Engineer: The target is a DUF1330 domain-containing protein from Actinomycetota: MAAYFVAQYVVNDLDLYREYQKGAGPTIQAAGAELVVFDAAAETIEGNPPGPQTIVLKFEDTAAAKAWYGSEEYQAVVGKRLEATAGFAVISQSMNAG

The starting nanobody, numbered sequentially along its chain, is: QVQLQESGGGLVQAGGSLRLSCTTSGRTSLPKFLSWFRQAPGEEREFVGAIFASLDDTYYADSVKGRFTISRDNAKNTFYLQMNSLKTEDTAVYYCAAIAPTSPTSPSAKFYWGQGTQVTVSS

The predicted pose of the binder on its target:
């Protein structure tokens, strides 16, 4: 059952965010994740999202997504993203889990 | 906001065991993701392990796998780091860290750190 890391945020420090991306990219590739959405200017249709930067990563399953997020390699860089941005991230399971 | 307080550090002989505690408090819900880091003098802070609170999924740095265990007690708002088979290279200040909402209704989260607790492993 596929799982998705879904994040949306505003980028307050672009240089620091780019440093995060440089470190995070290899970890995403090593985890076998697919970058499904990378949109710096997502259109708000309703509600009050925290910012336009939208990221969706697809993983083989929830365990793979958690293993990536909790990996030593990702944890070495995640602090840069948290400092550079304000928003949220969730791990969600695919509807086709049946 | 969440406040984190580590305790349980001390002096222990190599091969021994020690359990660290990280007590959480504040107006926000319990952290969904809690991490342990450590820092030896003159070194960069290094990841030790983490727990996802929903199902207690845990992940560890290679250097501590099989020796350290992270757990939690919801009733006490406390996370634990059980350290077994300690080595002198485990000597460091240990920090717990959490990603938690800035307020109950905010979609934003912030990184919160404890003040650290010293662990010294003697040979």

Analyst: Every structure and binding outcome here comes from computation, not experiment.

Engineer: Consider Y59T in the binder's CDR2, where tyrosine rests against target K66, A67 and G70. Does it raise, lower or preserve binding?

Analyst: It raises predicted binding, and this variant becomes the parent. Threonine keeps only the G70 contact but adds a hydrogen bond to that backbone, while binder F47 gains contact with target G70 and S71. A closer local fit may explain the gain.

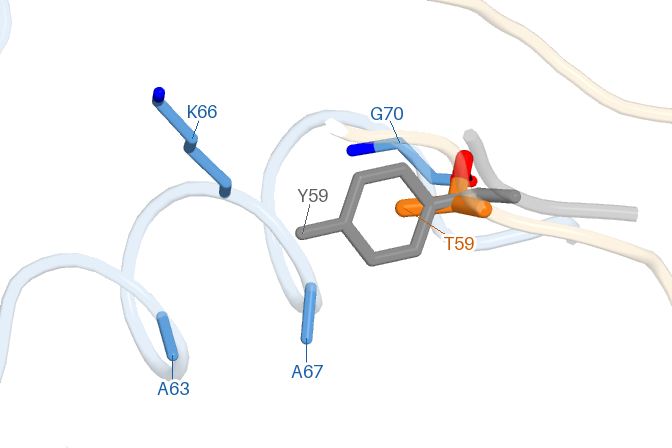
Y59T beside target K66, A67 and G70, with the old side chain gray, the new one orange and target residues blue. The close-ups each come from a single predicted structure, whose polar contacts are dashed; a bond that most other predictions lack is treated as absent in the text.

Engineer: F52Y alters a CDR2 ring lying against target K66 and Y69. Should it bind worse than the parent?

Analyst: Yes, far worse in the prediction, so F52 stays. No reliable pose emerges; the added hydroxyl may be hard to accommodate in a snug contact.

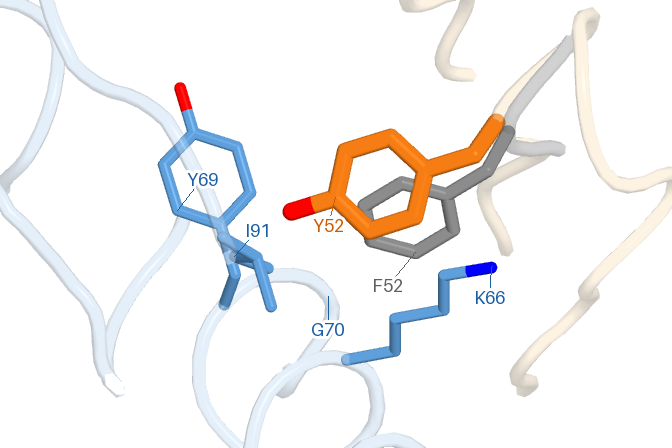
F52Y laid onto the parent's pose, near target K66, Y69, G70 and I91.

Engineer: K110F replaces a CDR3 lysine that grazes target L82. Does affinity improve?

Analyst: No, predicted affinity drops sharply, and K110 stays. The variant cannot be placed with confidence, and the lysine's faint contact does not explain so large a loss.

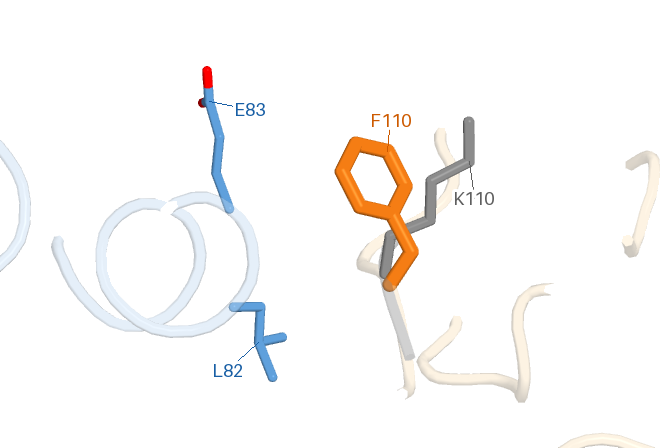
K110F near target L82 and E83.

Engineer: F111M changes a CDR3 ring that sits on target V78, G79 and L82. Is complex formation favored or disfavored?

Analyst: Disfavored in the model, so the edit is dropped. Methionine only brushes target Q75, V78 and L82. The flexible chain probably covers this patch less well, despite added contacts from binder F33 and I99.

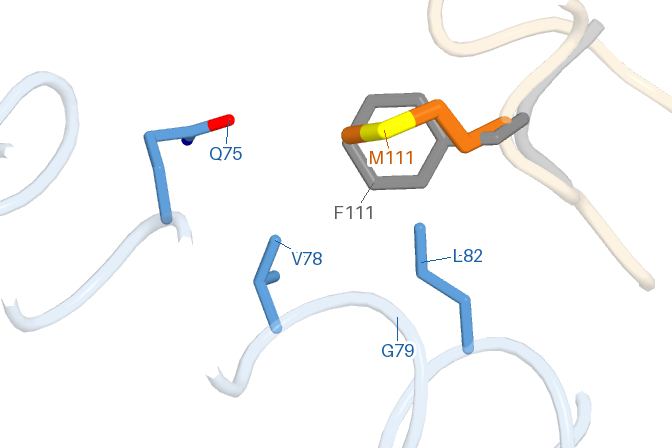
F111M among target Q75, V78, G79 and L82.

Engineer: Consider L55D, at a CDR2 leucine with no steady target contact. What happens to binding?

Analyst: Predicted binding rises, making Y59T/L55D the parent. The aspartate forms a salt bridge with target K66 as binder D57 loses its own, and binder F33 regains contact with target G70. Position 55 may offer a better placed charge for that lysine.

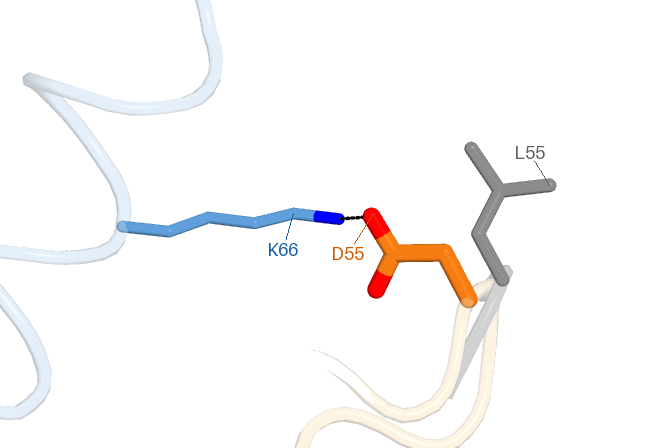
L55D beside target K66.

Engineer: F33W/F52I changes CDR1's F33, which touches target Y69, G70 and Q75, and binder F52, on target K66 and Y69. Should this bind worse?

Analyst: Yes, it is expected to bind far worse, and the parent stands. There is no trustworthy pose. Enlarging one ring and removing the other may spoil the fit around target Y69, but neither edit can be blamed alone.

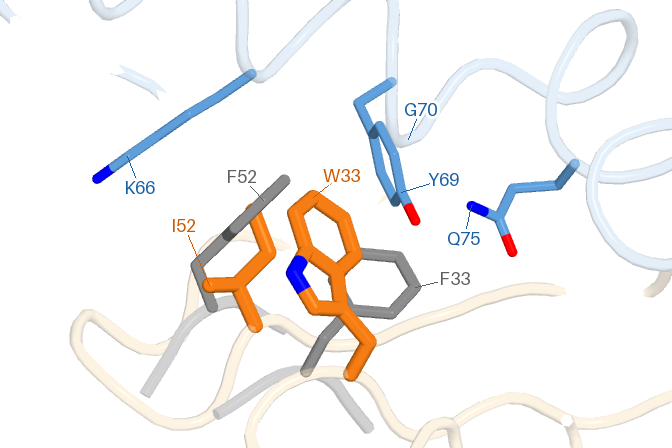
F33W/F52I with target K66, Y69, G70 and Q75.

Engineer: P31I replaces a CDR1 proline that makes no lasting target contact. Does it improve affinity?

Analyst: No, computed affinity is steady, and the parent is unchanged. Isoleucine finds no regular partner either, which probably explains the tolerance.

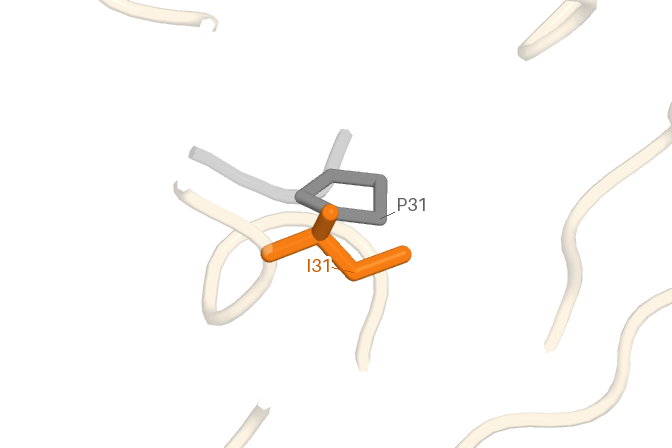
P31I, with no target residue close enough to draw.

Engineer: In T59Y/S108T, binder T59 touches target G70 and bonds to its backbone, while CDR3's S108 touches target A86 and hydrogen-bonds to the G87 backbone. Does replacing both favor the complex?

Analyst: Predicted formation is about the same, so the pair is not kept. Tyrosine spreads over target K66, A67 and G70, and the new threonine touches target A86. Both hydrogen bonds disappear, perhaps offset by the broader packing.

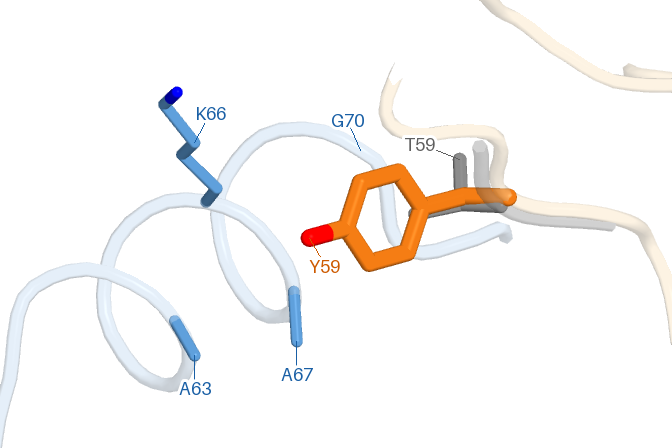
The T59Y edit of the pair, near target A63, K66, A67 and G70.

Engineer: Consider S108T alone, replacing that serine beside target A86 and G87. Is binding preserved?

Analyst: No, modelled binding falls, so serine stays. Threonine only skims both residues and loses the backbone hydrogen bond. Its extra methyl may hinder the approach in this parent, though the edit is tolerated alongside Y59.

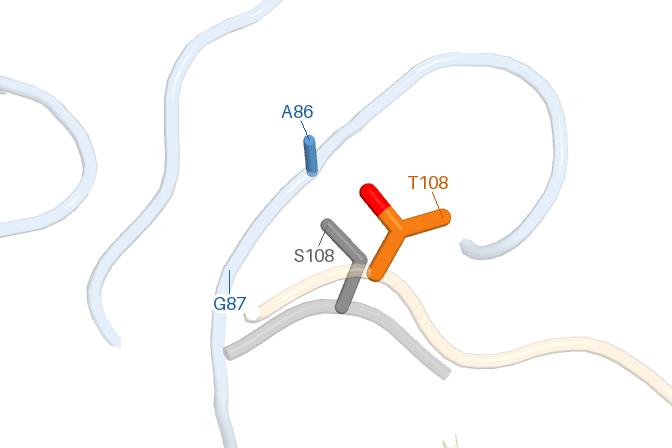
S108T beside target A86 and G87.

Engineer: T59Y alone replaces the threonine bonded to target G70. Should it bind worse than the parent?

Analyst: No, the prediction is about the same, and T59 stays. Packing against target K66, A67 and G70 seems to repay the lost bond. Threonine's earlier advantage is no longer apparent with binder D55 present.

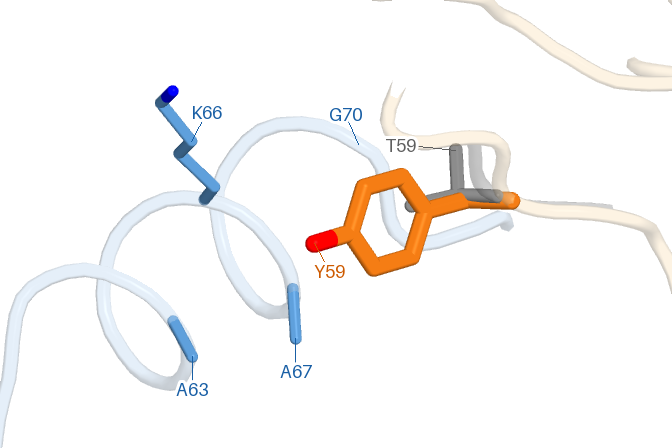
T59Y with target A63, K66, A67 and G70.

Engineer: Does T59N, at that same contact with target G70, improve affinity?

Analyst: No, expected affinity holds level, and the parent remains. Asparagine touches G70 without the hydrogen bond, again suggesting that the bond is dispensable here.

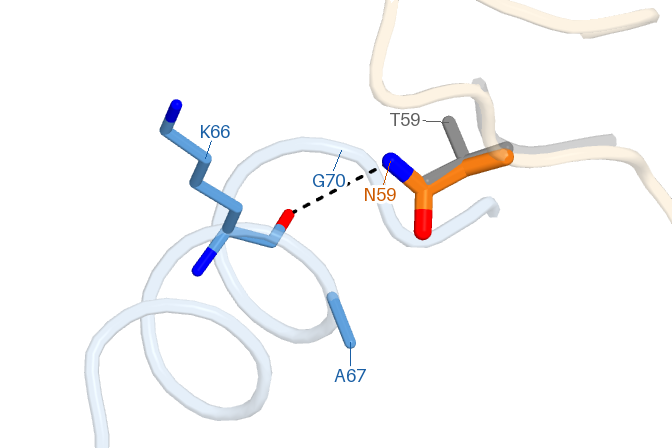
T59N near target K66, A67 and G70.

Engineer: F33L/P107S alters the binder ring on target Y69, G70 and Q75, and a CDR3 proline on target G87. Is the complex favored or disfavored?

Analyst: Strongly disfavored in the prediction, so both edits are dropped. Leucine retains only target Y69, and serine lightly touches target P50, G87 and F88. Thinner packing at either site could be responsible.

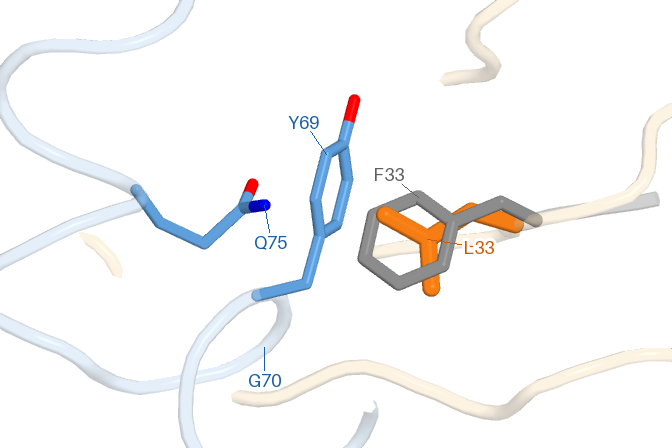
The F33L edit of the pair, beside target Y69, G70 and Q75.

Engineer: Consider F52L/S54K in CDR2. F52 lies against target K66 and Y69, and binder S54 hydrogen-bonds to that lysine. Does binding rise, fall or hold?

Analyst: Predicted binding falls steeply, and neither edit is kept. No dependable pose is available. Losing the ring could hurt, as could placing a positive charge beside target K66, but their effects cannot be separated.

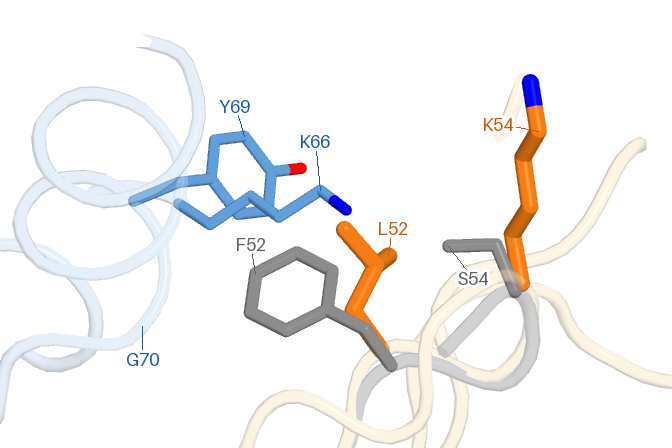
F52L/S54K with target K66, Y69 and G70.

Engineer: F111N puts a short amide in place of the binder ring on target V78, G79 and L82. Should it bind worse?

Analyst: Yes, far worse by prediction, so F111 stays. Asparagine keeps just a glancing contact with target L82, and is probably too short and polar to cover this nonpolar patch.

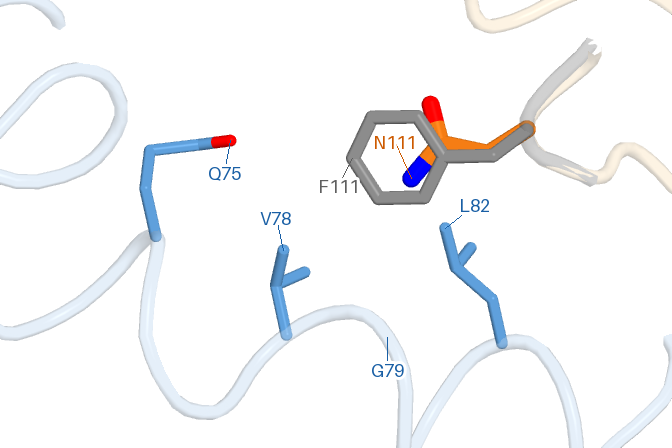
F111N among target Q75, V78, G79 and L82.

Engineer: T59Y/F111Q replaces the threonine bonded to target G70 and that same ring on target V78, G79 and L82. Does affinity improve?

Analyst: Yes, predicted affinity improves, and this becomes the parent. Tyrosine covers target K66, A67 and G70, binder D57 recovers its salt bridge to K66, and glutamine grazes target G79 and L82. T59Y alone is neutral, which suggests that glutamine contributes in this pairing. Its sparse contacts do not explain how, and no variant here shows F111Q alone.

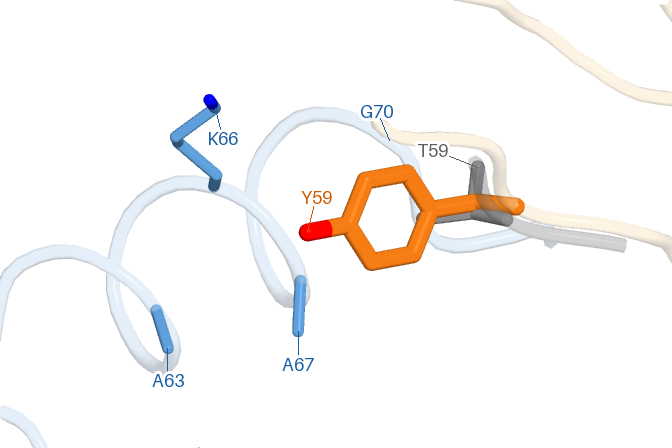
The T59Y edit of T59Y/F111Q, near target A63, K66, A67 and G70.

Engineer: Y59I replaces the restored tyrosine on target K66, A67 and G70. Does it favor complex formation?

Analyst: It strongly disfavors the modelled complex, so Y59 stays. Isoleucine touches target A67 and G70 but misses K66. Threonine and asparagine also miss it without penalty in earlier parents, so the cause may be lost polarity, or a greater need for tyrosine alongside binder Q111.

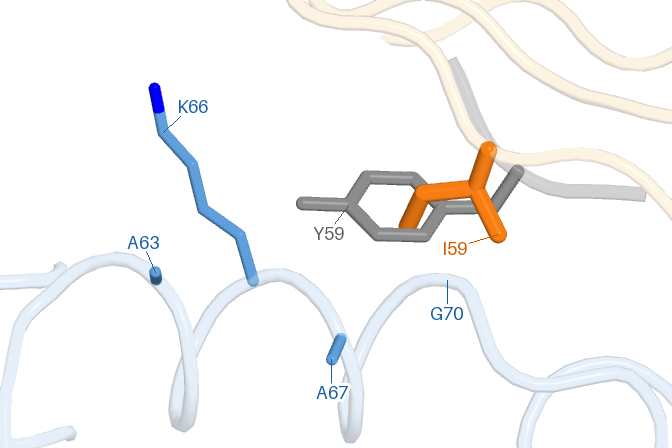
Y59I with target A63, K66, A67 and G70.

Engineer: Consider P107W. In this parent, the proline only brushes target P50, G87 and F88. Does the edit raise, lower or preserve binding?

Analyst: It preserves predicted binding and is not carried forward. Tryptophan settles against all three residues, so there appears to be room, but more contact brings no clear benefit.

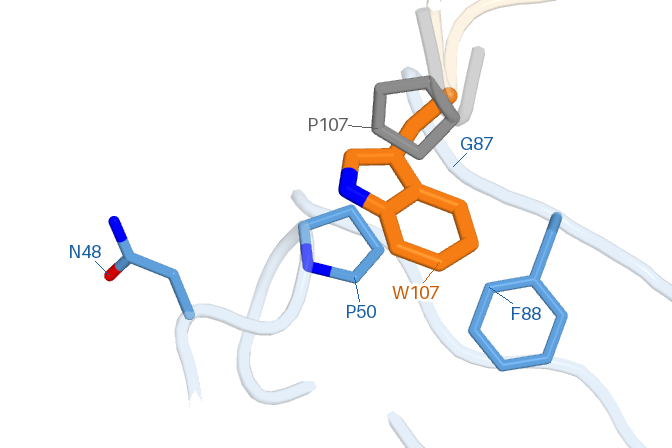
P107W near target N48, P50, G87 and F88.

Engineer: Y59L puts leucine where tyrosine meets target K66, A67 and G70. Should this variant bind worse?

Analyst: Yes, computed binding is far worse, and tyrosine remains. Leucine reaches only target A67 and G70. Binder D57 loses its packing and salt bridge with target K66, and binder E46 comes near the like-charged target E72. As with isoleucine, a purely aliphatic side chain seems a poor substitute in this parent.

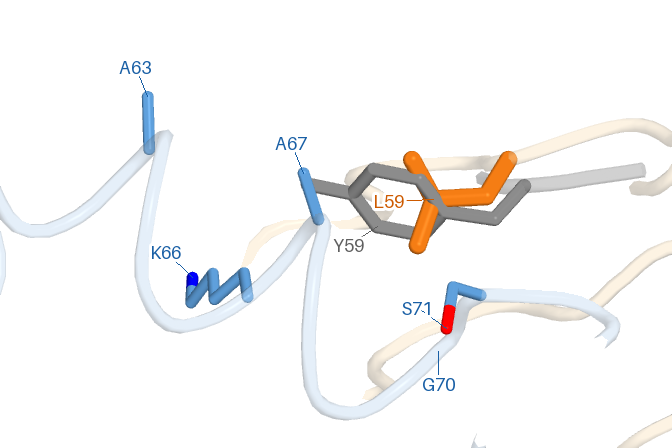
Y59L beside target K66, A67, G70 and S71.

Engineer: P31I/S108T changes the binder proline with no steady contact and the serine that touches target A86 and bonds to the G87 backbone. Does affinity improve?

Analyst: Yes, predicted affinity improves, and both edits are kept. Isoleucine still has no steady partner, and threonine rests on target A86 without the serine's bond, so these contacts do not explain the gain. Singly, in an earlier parent, P31I is neutral and S108T harmful; the benefit may depend on their pairing or on binder Y59 and Q111.

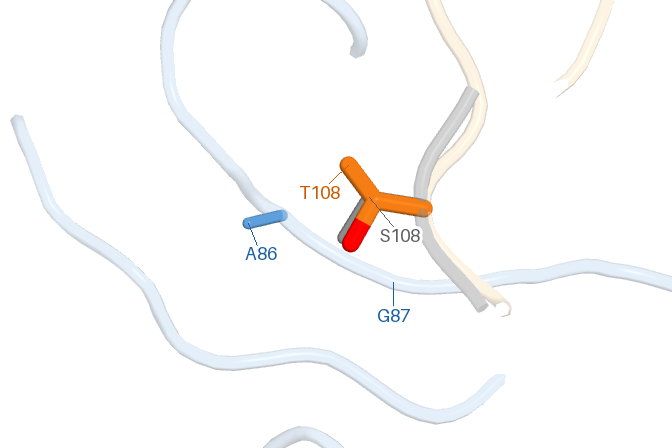
The S108T edit of P31I/S108T, beside target A86 and G87.

Engineer: Which design is best overall?

Analyst: That last variant, which differs from the start by P31I/L55D/S108T/F111Q. It has a confidently modelled interface and is predicted to bind far better than the start: QVQLQESGGGLVQAGGSLRLSCTTSGRTSLIKFLSWFRQAPGEEREFVGAIFASDDDTYYADSVKGRFTISRDNAKNTFYLQMNSLKTEDTAVYYCAAIAPTSPTSPTAKQYWGQGTQVTVSS

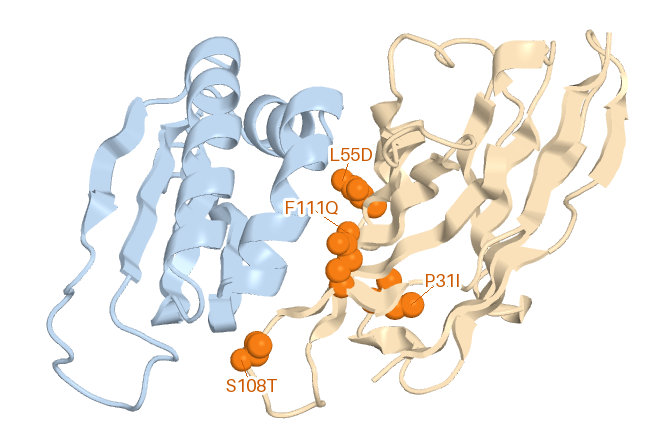
The whole final complex, with the target pale blue, the binder pale orange and side chains that differ from the start as orange spheres.

Engineer: What does this target want from a binder?

Analyst: The predictions favor aromatic side chains across the target's largely helical face from K66 to Q75. Binder F33 and F52 share target Y69, framework F47 meets target E72 and Q75, and binder Y59 covers target K66, A67 and G70, hydrogen-bonding to the A67 backbone in the final design. They also favor acidic partners for target K66, supplied by binder D55 and D57.

In CDR3, I99 and Q111 meet target L82, while binder T108 touches target A86 and binder A109 forms a backbone hydrogen bond with target G87. Glutamine at 111 and threonine at 108 are favored as parts of combinations, so they are best judged together with the accompanying edits.

On the binder, the predictions argue against isoleucine or leucine at 59, although small polar residues serve there in earlier parents. They also disfavor tyrosine at 52, phenylalanine at 110, and methionine or asparagine at 111. Every variant that alters F33 or F52 is predicted to bind far worse, so keeping both rings is the safer choice, though the evidence for F33 comes only from paired edits.